Our target was an MPN domain-containing protein from Sphingomonas, or possibly just one domain of it, and our binder was a nanobody.

The target sequence: MIDPLMIGLFAPISRAATEVAAFAYLDAGGRLLALRHVPSGEALRVEVPIRTIAGDALAFGADLVVMAHNHPSGDAEPSRDDLMATRRIATALEALGIRLVDHLVLAGDAVTSLRARGLI

The starting nanobody: QVQLQESGGGLVQAGGSLRLSCAASGSISDNDILGWYRQAPGKQRELVAAIYPFGVTTYANSVKGRFTISRDNAANTVYLQMNSLKPEDTAVYYCNVREFRLGRPNEDYWGQGTQVTVSS

Here is the predicted structure of the unmutated complex.
């Protein structure tokens, strides 16, 4: 089930001309601590800056993370690279006691939740 | 507890402008979502515009480019600037404050509404 709060929060990246990833950092009660944007190629490739994501999560005191990125193509289907990067990020955060709650793929008005699809 | 009072509605000719104000009494958190909704007779209440935490704004497609939501923290007031008004914008406009909280019920507060009527 895709959370409407997250869709609204990430709406600005859904129509970006290039791929952008965004990370919402939340406390254990689900309150928003910070929102960060990165170029998606840096966040969702083999050279994913896990140190940056994990470092930010620790610095903000996050217990929960929700991530999103857009597909300018208009196709909200996650790529193989998206899936691999998501698993690596989730594994790194879990090792620190932080949960990656979901990864949303945004393409115009279309949204795919990796959690809802059973992919994380 | 937050109490909300809308003002600034009225009768205006098509193509005209109105500025709605929503004065809040009580605390509004930086983690609250501030929004304007509208309801025309016989229709469901719909989102017009919202300000999410960290200044993220969203708009209904029908009002993009014509309406602007803004916030004055010192005055504890939310505004909706409505330009290029059309008869289909006729509705009662409601101010809303909603807690941003993932994974828990969101408490929200509504104003009593202000009528906007756009004549052709």
């Amino acid at each position: 089930m895709i959370d409407p709060l997250m869709i609204g929060l990430f709406a600005p990246i859904s129509r970006a001309a290039t791929e952008v990833a965004a990370f919402a950092y939340l406390d254990a009660g689900g309150r928003l601590l910070a929102l960060r944007h990165v170029p998606s190629g840096e966040a969702l490739r083999v050279e994913v800056p896990i140190r940056t994501i994990a470092g930010d999560a620790l610095a903000f005191g996050a217990d929960l993370v929700v991530m999103a990125h857009n597909h300018p193509s208009g196709d909200a289907e996650p790529s193989r690279d998206d899936l691999m990067a998501t698993r690596r990020i989730a594994t790194a955060l879990e090792a620190l006691g932080i949960r990656l709650v979901d990864h949303l793929v945004l393409a115009g008005d279309a949204v795919t939740s990796l959690r809802a699809r059973g992919l994380i | 507890q937050v109490q909300l009072q809308e003002s600034g509605g009225g009768l205006v000719q098509a193509g005209g402008s109105l500025r709605l104000s929503c004065a809040a009494s009580g605390s509004i958190s930086d983690n609250d979502i501030l929004g304007w909704y509208r309801q025309a007779p016989g229709k469901q209440r719909e989102l017009v515009a919202a300000i999410y935490p960290f200044g993220v704004t969203t708009y209904a497609n029908s009002v993009k480019g014509r309406f602007t939501i803004s916030r004055d923290n010192a005055a504890n007031t939310v505004y909706l600037q409505m330009n290029s008004l059309k008869p289909e914008d006729t509705a009662v406009y409601y101010c809303n404050v909603r807690e941003f909280r993932l994974g828990r019920p969101n408490e929200d507060y509504w104003g009593q509404g202000t009528q906007v009527t756009v004549s052709s």

The site was largely hydrophobic. The target offered a helical stretch with L5, M6, G8, L9, A11 and P12, and beside it the strand residues L26, L33, A34 and L35. Loops supplied D3, R15 and the segment from A28 to L32, which included R31.

The nanobody covered this patch mainly with CDR2 and CDR3. I'll number residues sequentially along each chain, without an antibody scheme, and call the best design at any moment the parent. Every structure and outcome you'll meet was computed, and none was measured.

## Mutant 1: T58N + R98K + L102I

Per the run, T58N + R98K + L102I appeared about neutral for predicted binding. In CDR3, I102 kept leucine's backbone hydrogen bond to the target's G30 and its packing against D3, M6 and L26, trading G30 packing for L5. K98 grazed that same L5, while N58 in CDR2 remained peripheral. The binder's I33 gained contact with L5 and its R101 lost packing on G30, so gains and losses may have cancelled. The parent stayed.

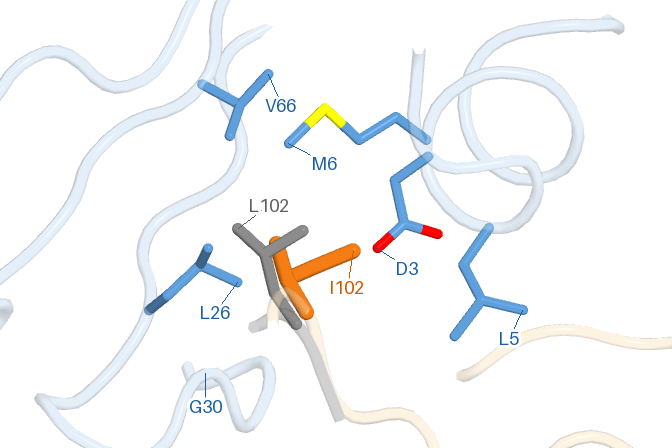
L102I is shown with the old side chain in gray, the new one in orange, and target residues including L5, M6, L26 and G30 in blue. Only one of the repeated predictions is pictured each time, with dashes for its possible hydrogen bonds; the text follows the consensus of the predictions, so the two can differ.

## Mutant 2: N31L

For the N31L mutant, predicted binding deteriorated sharply, and no reliable pose emerged. In the parent, this CDR1 asparagine hydrogen-bonded to the backbone of the target's L32. Leucine is similar in size, but its side chain cannot make that bond. I'd infer that this edge of the site favored a polar partner.

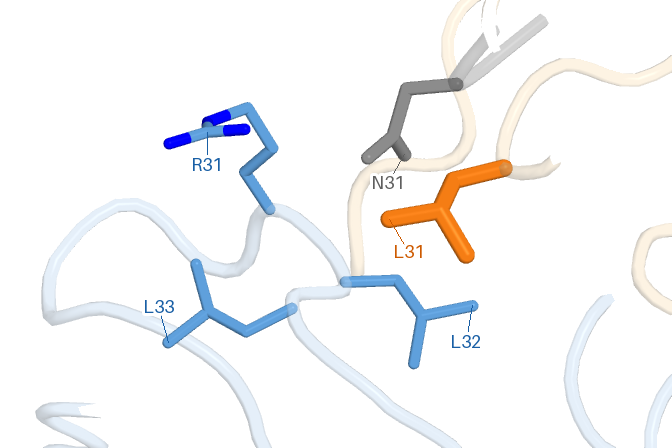
N31L is shown beside the target's R31, L32 and L33.

## Mutant 3: F100L + R101H + L102W

My reading was that F100L + R101H + L102W greatly weakened predicted binding, leaving no dependable complex. These CDR3 neighbors had covered much of the site: F100 lay on the target's L5, M6, L9 and L32, R101 on G30 and R31, and L102 reached L26. Shrinking one hydrophobic side chain while enlarging another could have spoiled the fit, though I couldn't single out a swap.

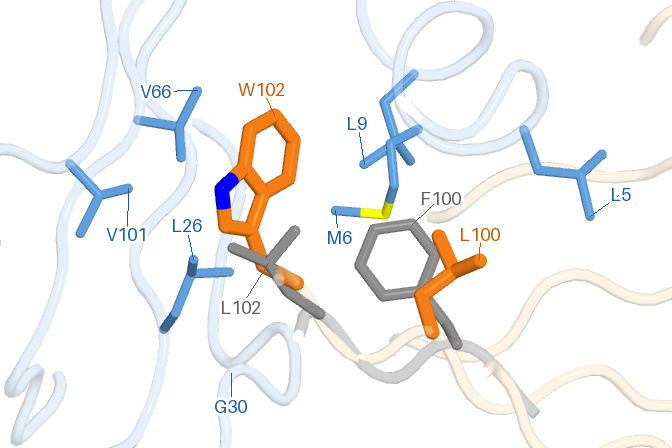
L102W and F100L are shown among target residues including L5, M6, L9 and L26.

## Mutant 4: V56L + F100Y + N106Y

In the model, V56L + F100Y + N106Y appeared to compromise binding severely, and the nanobody found no convincing placement. V56 in CDR2 had rested on the target's L9 and P12, while N106 in CDR3 only brushed L5. Tyrosine at 100 kept the ring but added a hydroxyl, which is costly to bury among leucines. That was one possible cause; the added bulk at 56 and 106 was another.

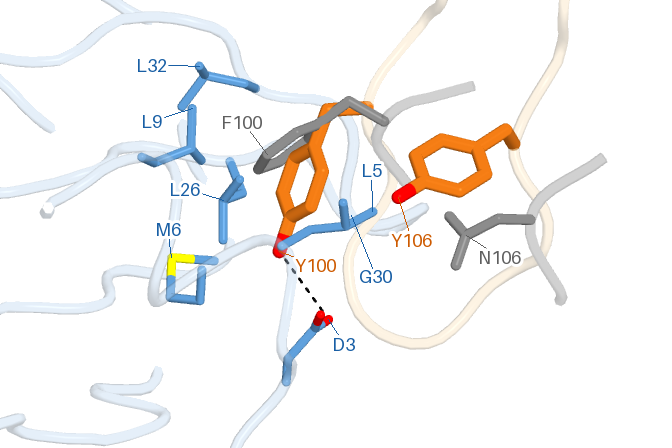
F100Y and N106Y are shown near target residues including L5, M6, L9 and L32.

## Mutant 5: Y52P

With Y52P, expected binding fell steeply, and the pose became uncertain. The parent's CDR2 tyrosine lay against the target's G8 and L9. Glycine has no side chain, so it leaves room for a flat ring to approach a helix closely. Proline probably gave up that cover, and may also have distorted CDR2.

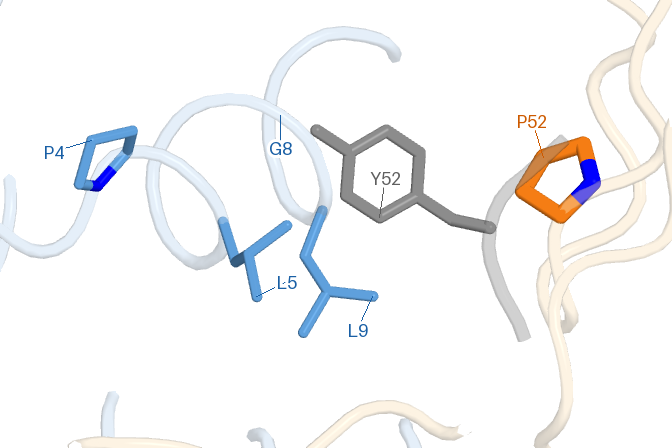
Y52P is shown facing the target's P4, L5, G8 and L9.

## Mutant 6: Y52F + T58Y + R101E

I took Y52F + T58Y + R101E to weaken predicted binding greatly, with no trustworthy pose to inspect. Phenylalanine preserved the ring at 52, whereas tyrosine added considerable bulk where T58 had skimmed the target's G8 and A11. R101E might have looked attractive, since it replaced a positive charge near the target's R31 with a negative one. But R101 also packed there, and any electrostatic benefit failed to rescue this combination.

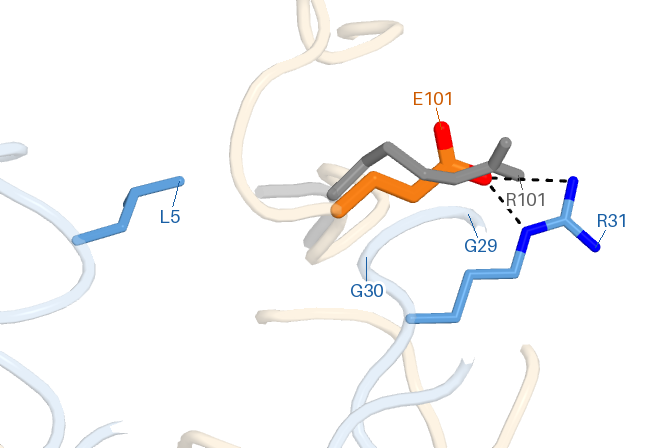
R101E is shown with the target's G29, G30 and R31.

## Mutant 7: I33L + L102I + N106R

According to the calculation, I33L + L102I + N106R appeared to compromise binding, although a pose survived. L33 in the binder's CDR1 grazed the target's L5 as isoleucine had, and I102 retained all of leucine's contacts. R106 lost asparagine's faint touch on L5, while the binder's R101 picked up G29. Such small shifts didn't explain the decline.

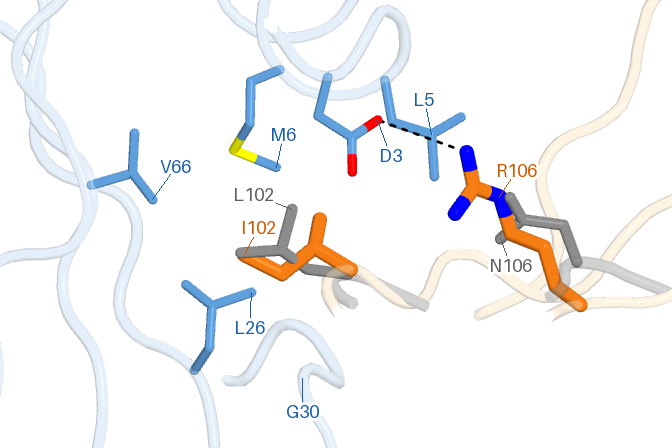
L102I and N106R are shown with target residues including D3, L5, M6 and L26.

## Mutant 8: Y52I + R101Q + N106R

For Y52I + R101Q + N106R, modelled binding dropped a long way, and no clear binding geometry remained. Isoleucine replaced the flat ring over the target's G8 and L9 with a branched chain. Glutamine removed the charge near the target's R31, and arginine added one at peripheral position 106. After the proline result, I suspected the missing ring, without being able to isolate it.

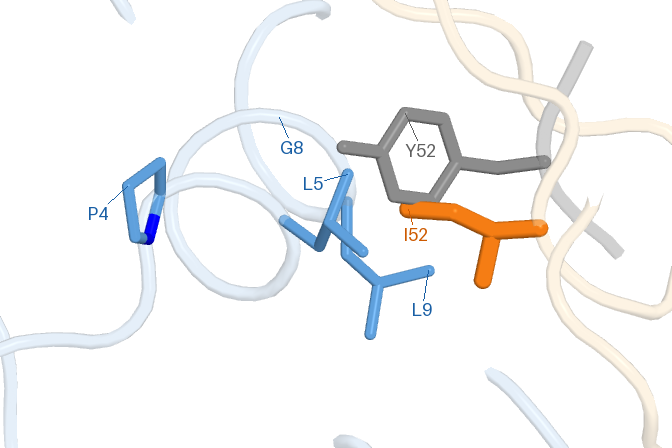
Y52I is shown against the target's P4, L5, G8 and L9.

## Mutant 9: P53V + T58Y + R104T

My interpretation was that P53V + T58Y + R104T badly weakened predicted binding; the complex could not be placed with confidence. P53 had touched the target's L32 and may have held CDR2 in shape, while R104 in CDR3 only brushed G29. Tyrosine at 58 had now featured in two collapses, possibly by crowding the helix, but both times alongside other swaps.

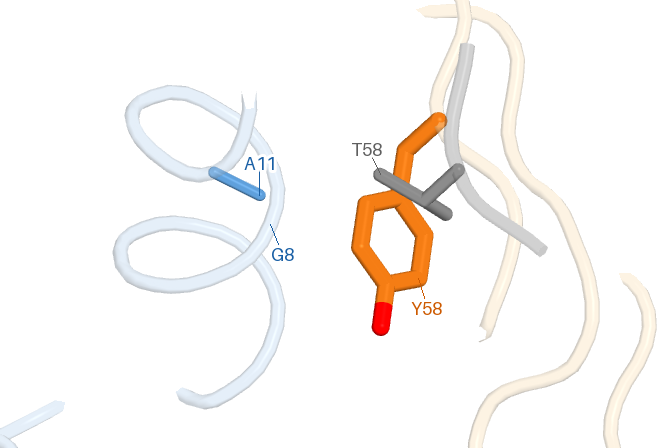
T58Y is shown next to the target's G8 and A11.

## Mutant 10: V56Y + T58I + L102I

In the prediction, V56Y + T58I + L102I appeared to reduce binding. Y56 left valine's place on the target's L9 and P12 to pack on L35 and hydrogen-bond to its backbone. I58 settled on G8 and P12, and I102 gained L5 while losing packing on D3 and G30. Elsewhere, the binder's F100 lost M6 and its R101 lost G30, though N31 and R104 gained contacts. The new interactions apparently didn't repay the rearrangement, so the starting design remained the parent.

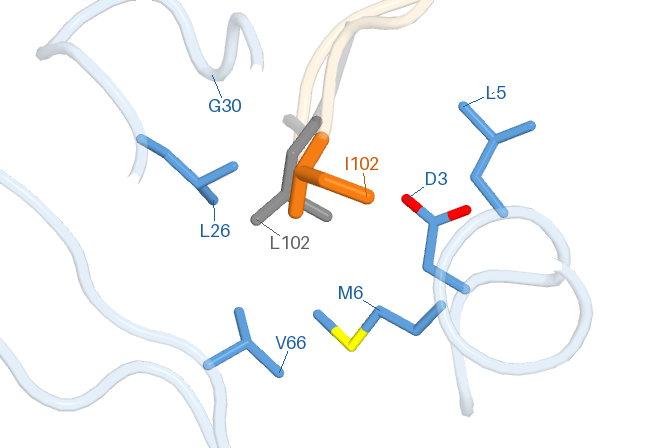
L102I is shown among target residues including L5, M6, L26 and G30.

## Mutant 11: R98K + L102I + E107Y

For R98K + L102I + E107Y, predicted binding improved, and this became the parent. K98 grazed the target's L5, where arginine had made no lasting contact. I102 packed on L5, M6 and L26 and kept the backbone bond to G30. The binder's I33 also gained L5, and its R104 gained G29.

Closer packing around L5 was a tempting explanation, but the first mutant shared much of it without benefit. Position 107 in CDR3 made no stable target contact before or after, so any contribution from it was presumably indirect.

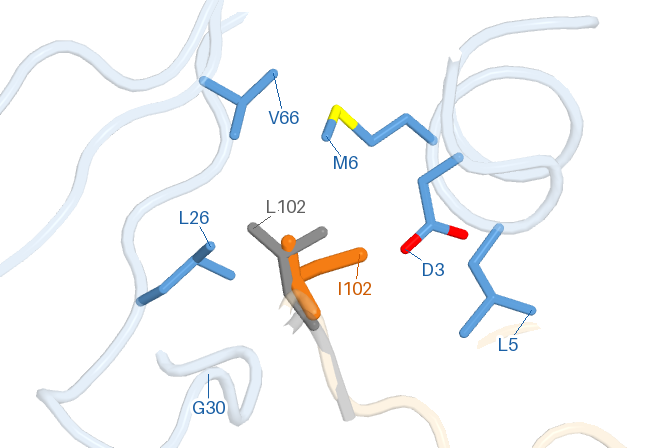
L102I is shown in the patch containing the target's L5, M6, L26 and G30.

## Mutant 12: T58N

I read T58N as leaving predicted binding essentially unchanged. Threonine had lightly touched the target's G8, A11 and P12, and asparagine still brushed the first two. Either small polar residue seemed acceptable at this margin, and the parent kept its threonine.

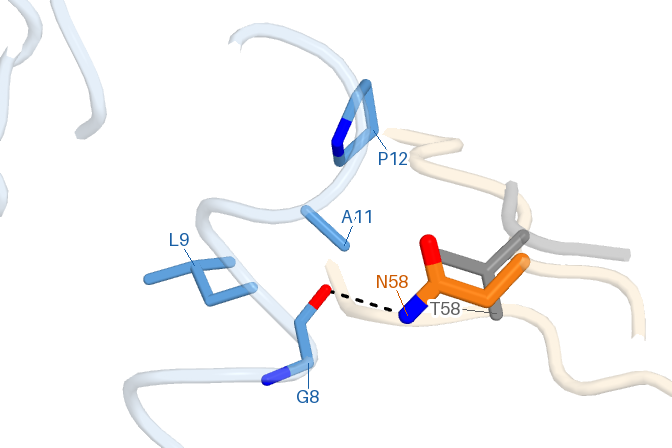
T58N is shown beside the target's G8, L9, A11 and P12.

## Mutant 13: I33A + Y52K + E99Y

Per the run, I33A + Y52K + E99Y appeared to compromise predicted binding severely, with no credible pose. Each swap threatened something. Alanine shortened a side chain resting on the target's L5, lysine brought charge to the hydrophobic surface at G8 and L9, and tyrosine removed the salt bridge that E99 in CDR3 made to the target's R31. Any or all could have mattered.

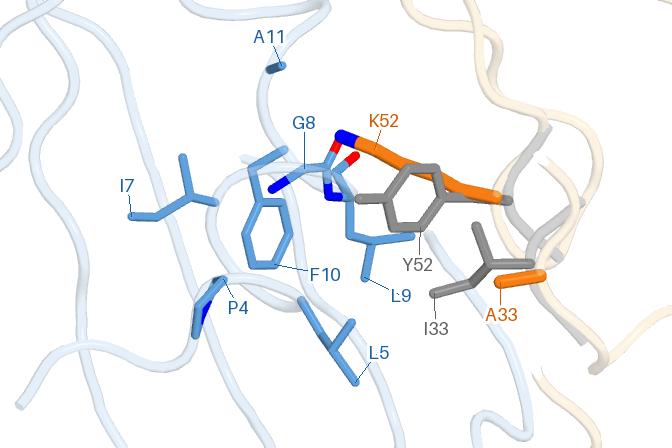
Y52K and I33A are laid onto the parent's pose, near target residues including L5, G8 and L9.

## Mutant 14: F100Q

For the F100Q mutant, computed binding deteriorated drastically, and no well-defined complex remained. The phenylalanine had sat among the target's L5, L9 and L32, linking the helix to the neighboring loop. A flexible, polar glutamine is a poor match for three leucines. This lone swap pointed to F100 as an anchor, consistent with the earlier mutants carrying leucine or tyrosine there.

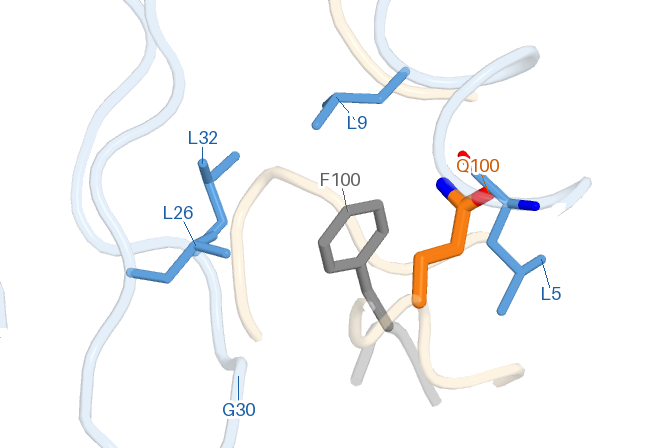
F100Q is shown surrounded by target residues including L5, L9 and L32.

## Mutant 15: I33V

My reading was that I33V strengthened predicted binding, and it joined the parent. Isoleucine had packed against the target's L5, whereas valine, one carbon smaller, only skimmed it. So added contact wasn't the explanation. Perhaps valine eased crowding around L5 while preserving the branched shape that leucine and alanine, both tried in unfavorable combinations, would have changed.

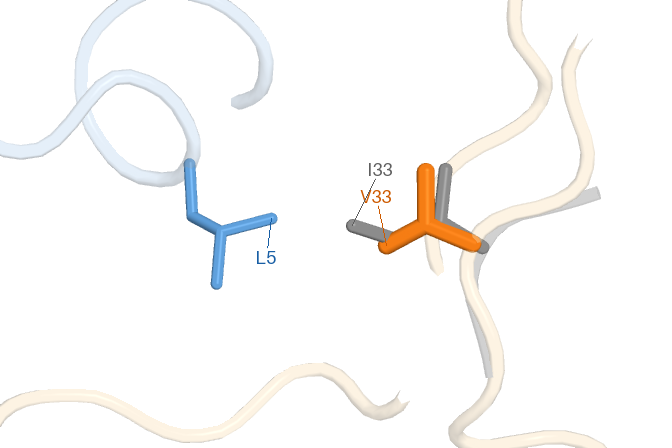
I33V is shown opposite the target's L5.

## Mutant 16: Y52F + F54L + T57V

In the model, Y52F + F54L + T57V appeared to boost binding, and all three CDR2 swaps were carried forward. F52 covered the target's L5, G8 and L9 just as tyrosine had in the parent. L54 kept L32 and A34 but released the target's L33, and V57 brushed P12 as threonine had.

The binder's unchanged T58 gained a hydrogen bond to the backbone of G8, suggesting that the loop sat more comfortably. I couldn't divide the credit, but phenylalanine at 52 was evidently compatible with this site.

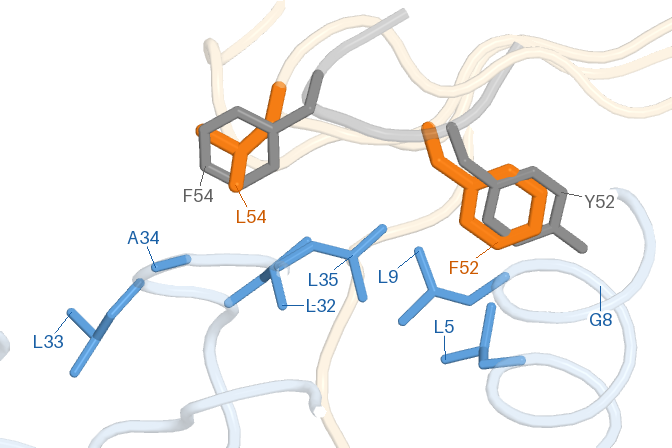
Y52F and F54L are shown against target residues including L5, G8, L9, L32 and A34.

## Mutant 17: F52L + K98R + F100V

For F52L + K98R + F100V, predicted binding fell heavily, and no reliable pose was found. Both rings on the target's L5 and L9 gave way to smaller aliphatic side chains, while K98, by now packed on L5, reverted to arginine. The starting design had tolerated that arginine, so I suspected the rings: hydrophobicity alone seemed insufficient.

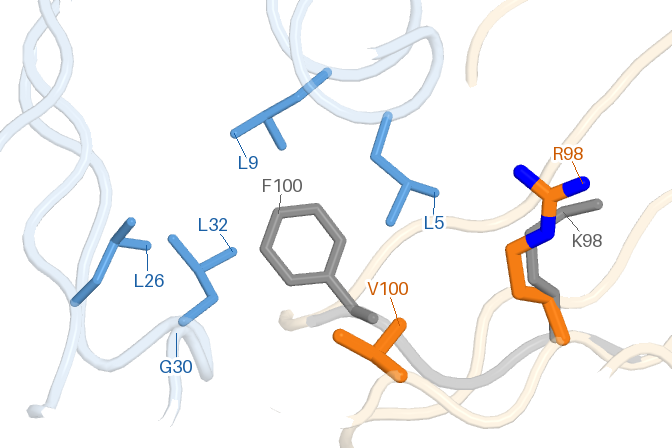
F100V and K98R are laid onto the parent's pose, near target residues including L5, L9 and L32.

## What this target favored

The best design was mutant 16, carrying I33V + Y52F + F54L + T57V + R98K + L102I + E107Y. It had a confidently modelled interface and far better predicted binding than the start.

Its sequence: QVQLQESGGGLVQAGGSLRLSCAASGSISDNDVLGWYRQAPGKQRELVAAIFPLGVVTYANSVKGRFTISRDNAANTVYLQMNSLKPEDTAVYYCNVKEFRIGRPNYDYWGQGTQVTVSS

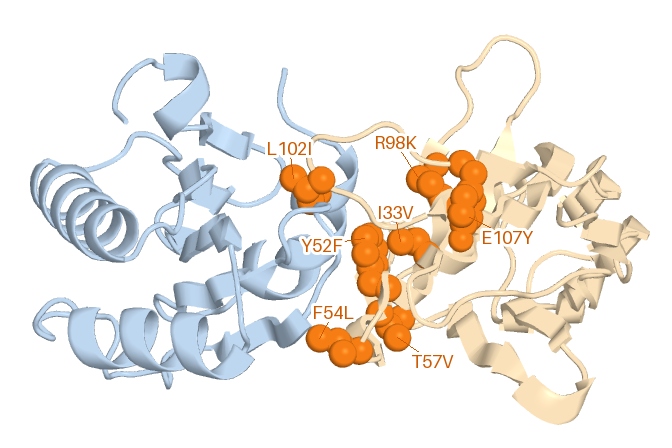
The whole final complex is shown with the target in pale blue, the binder in pale orange, and side chains that differ from the start as orange spheres.

The predictions favored two aromatic anchors on the target's helix: phenylalanine or tyrosine at binder position 52, over G8 and L9, and phenylalanine at 100, among L5, L9 and L32. Around them, they favored modest hydrophobic side chains, with V33 near L5, P53 and L54 on L32, V56 on L9, and isoleucine or leucine at 102 against M6 and L26.

At the rim, the preferred binder kept N31, a small polar residue at 58, the E99 salt bridge to the target's R31, and the backbone bond from 102 to G30. K98 rested on L5, and framework N61 hydrogen-bonded to R15. R101 stayed too, bonding to the backbone of G29 despite the like charge nearby.

The clearest things to avoid were losing either ring and putting leucine at 31. Extra bulk at 56 or 102, tyrosine at 58 and arginine at 106 also looked unfavorable, though only in combinations. Overall, the predictions favored keeping the anchors and making small adjustments around them.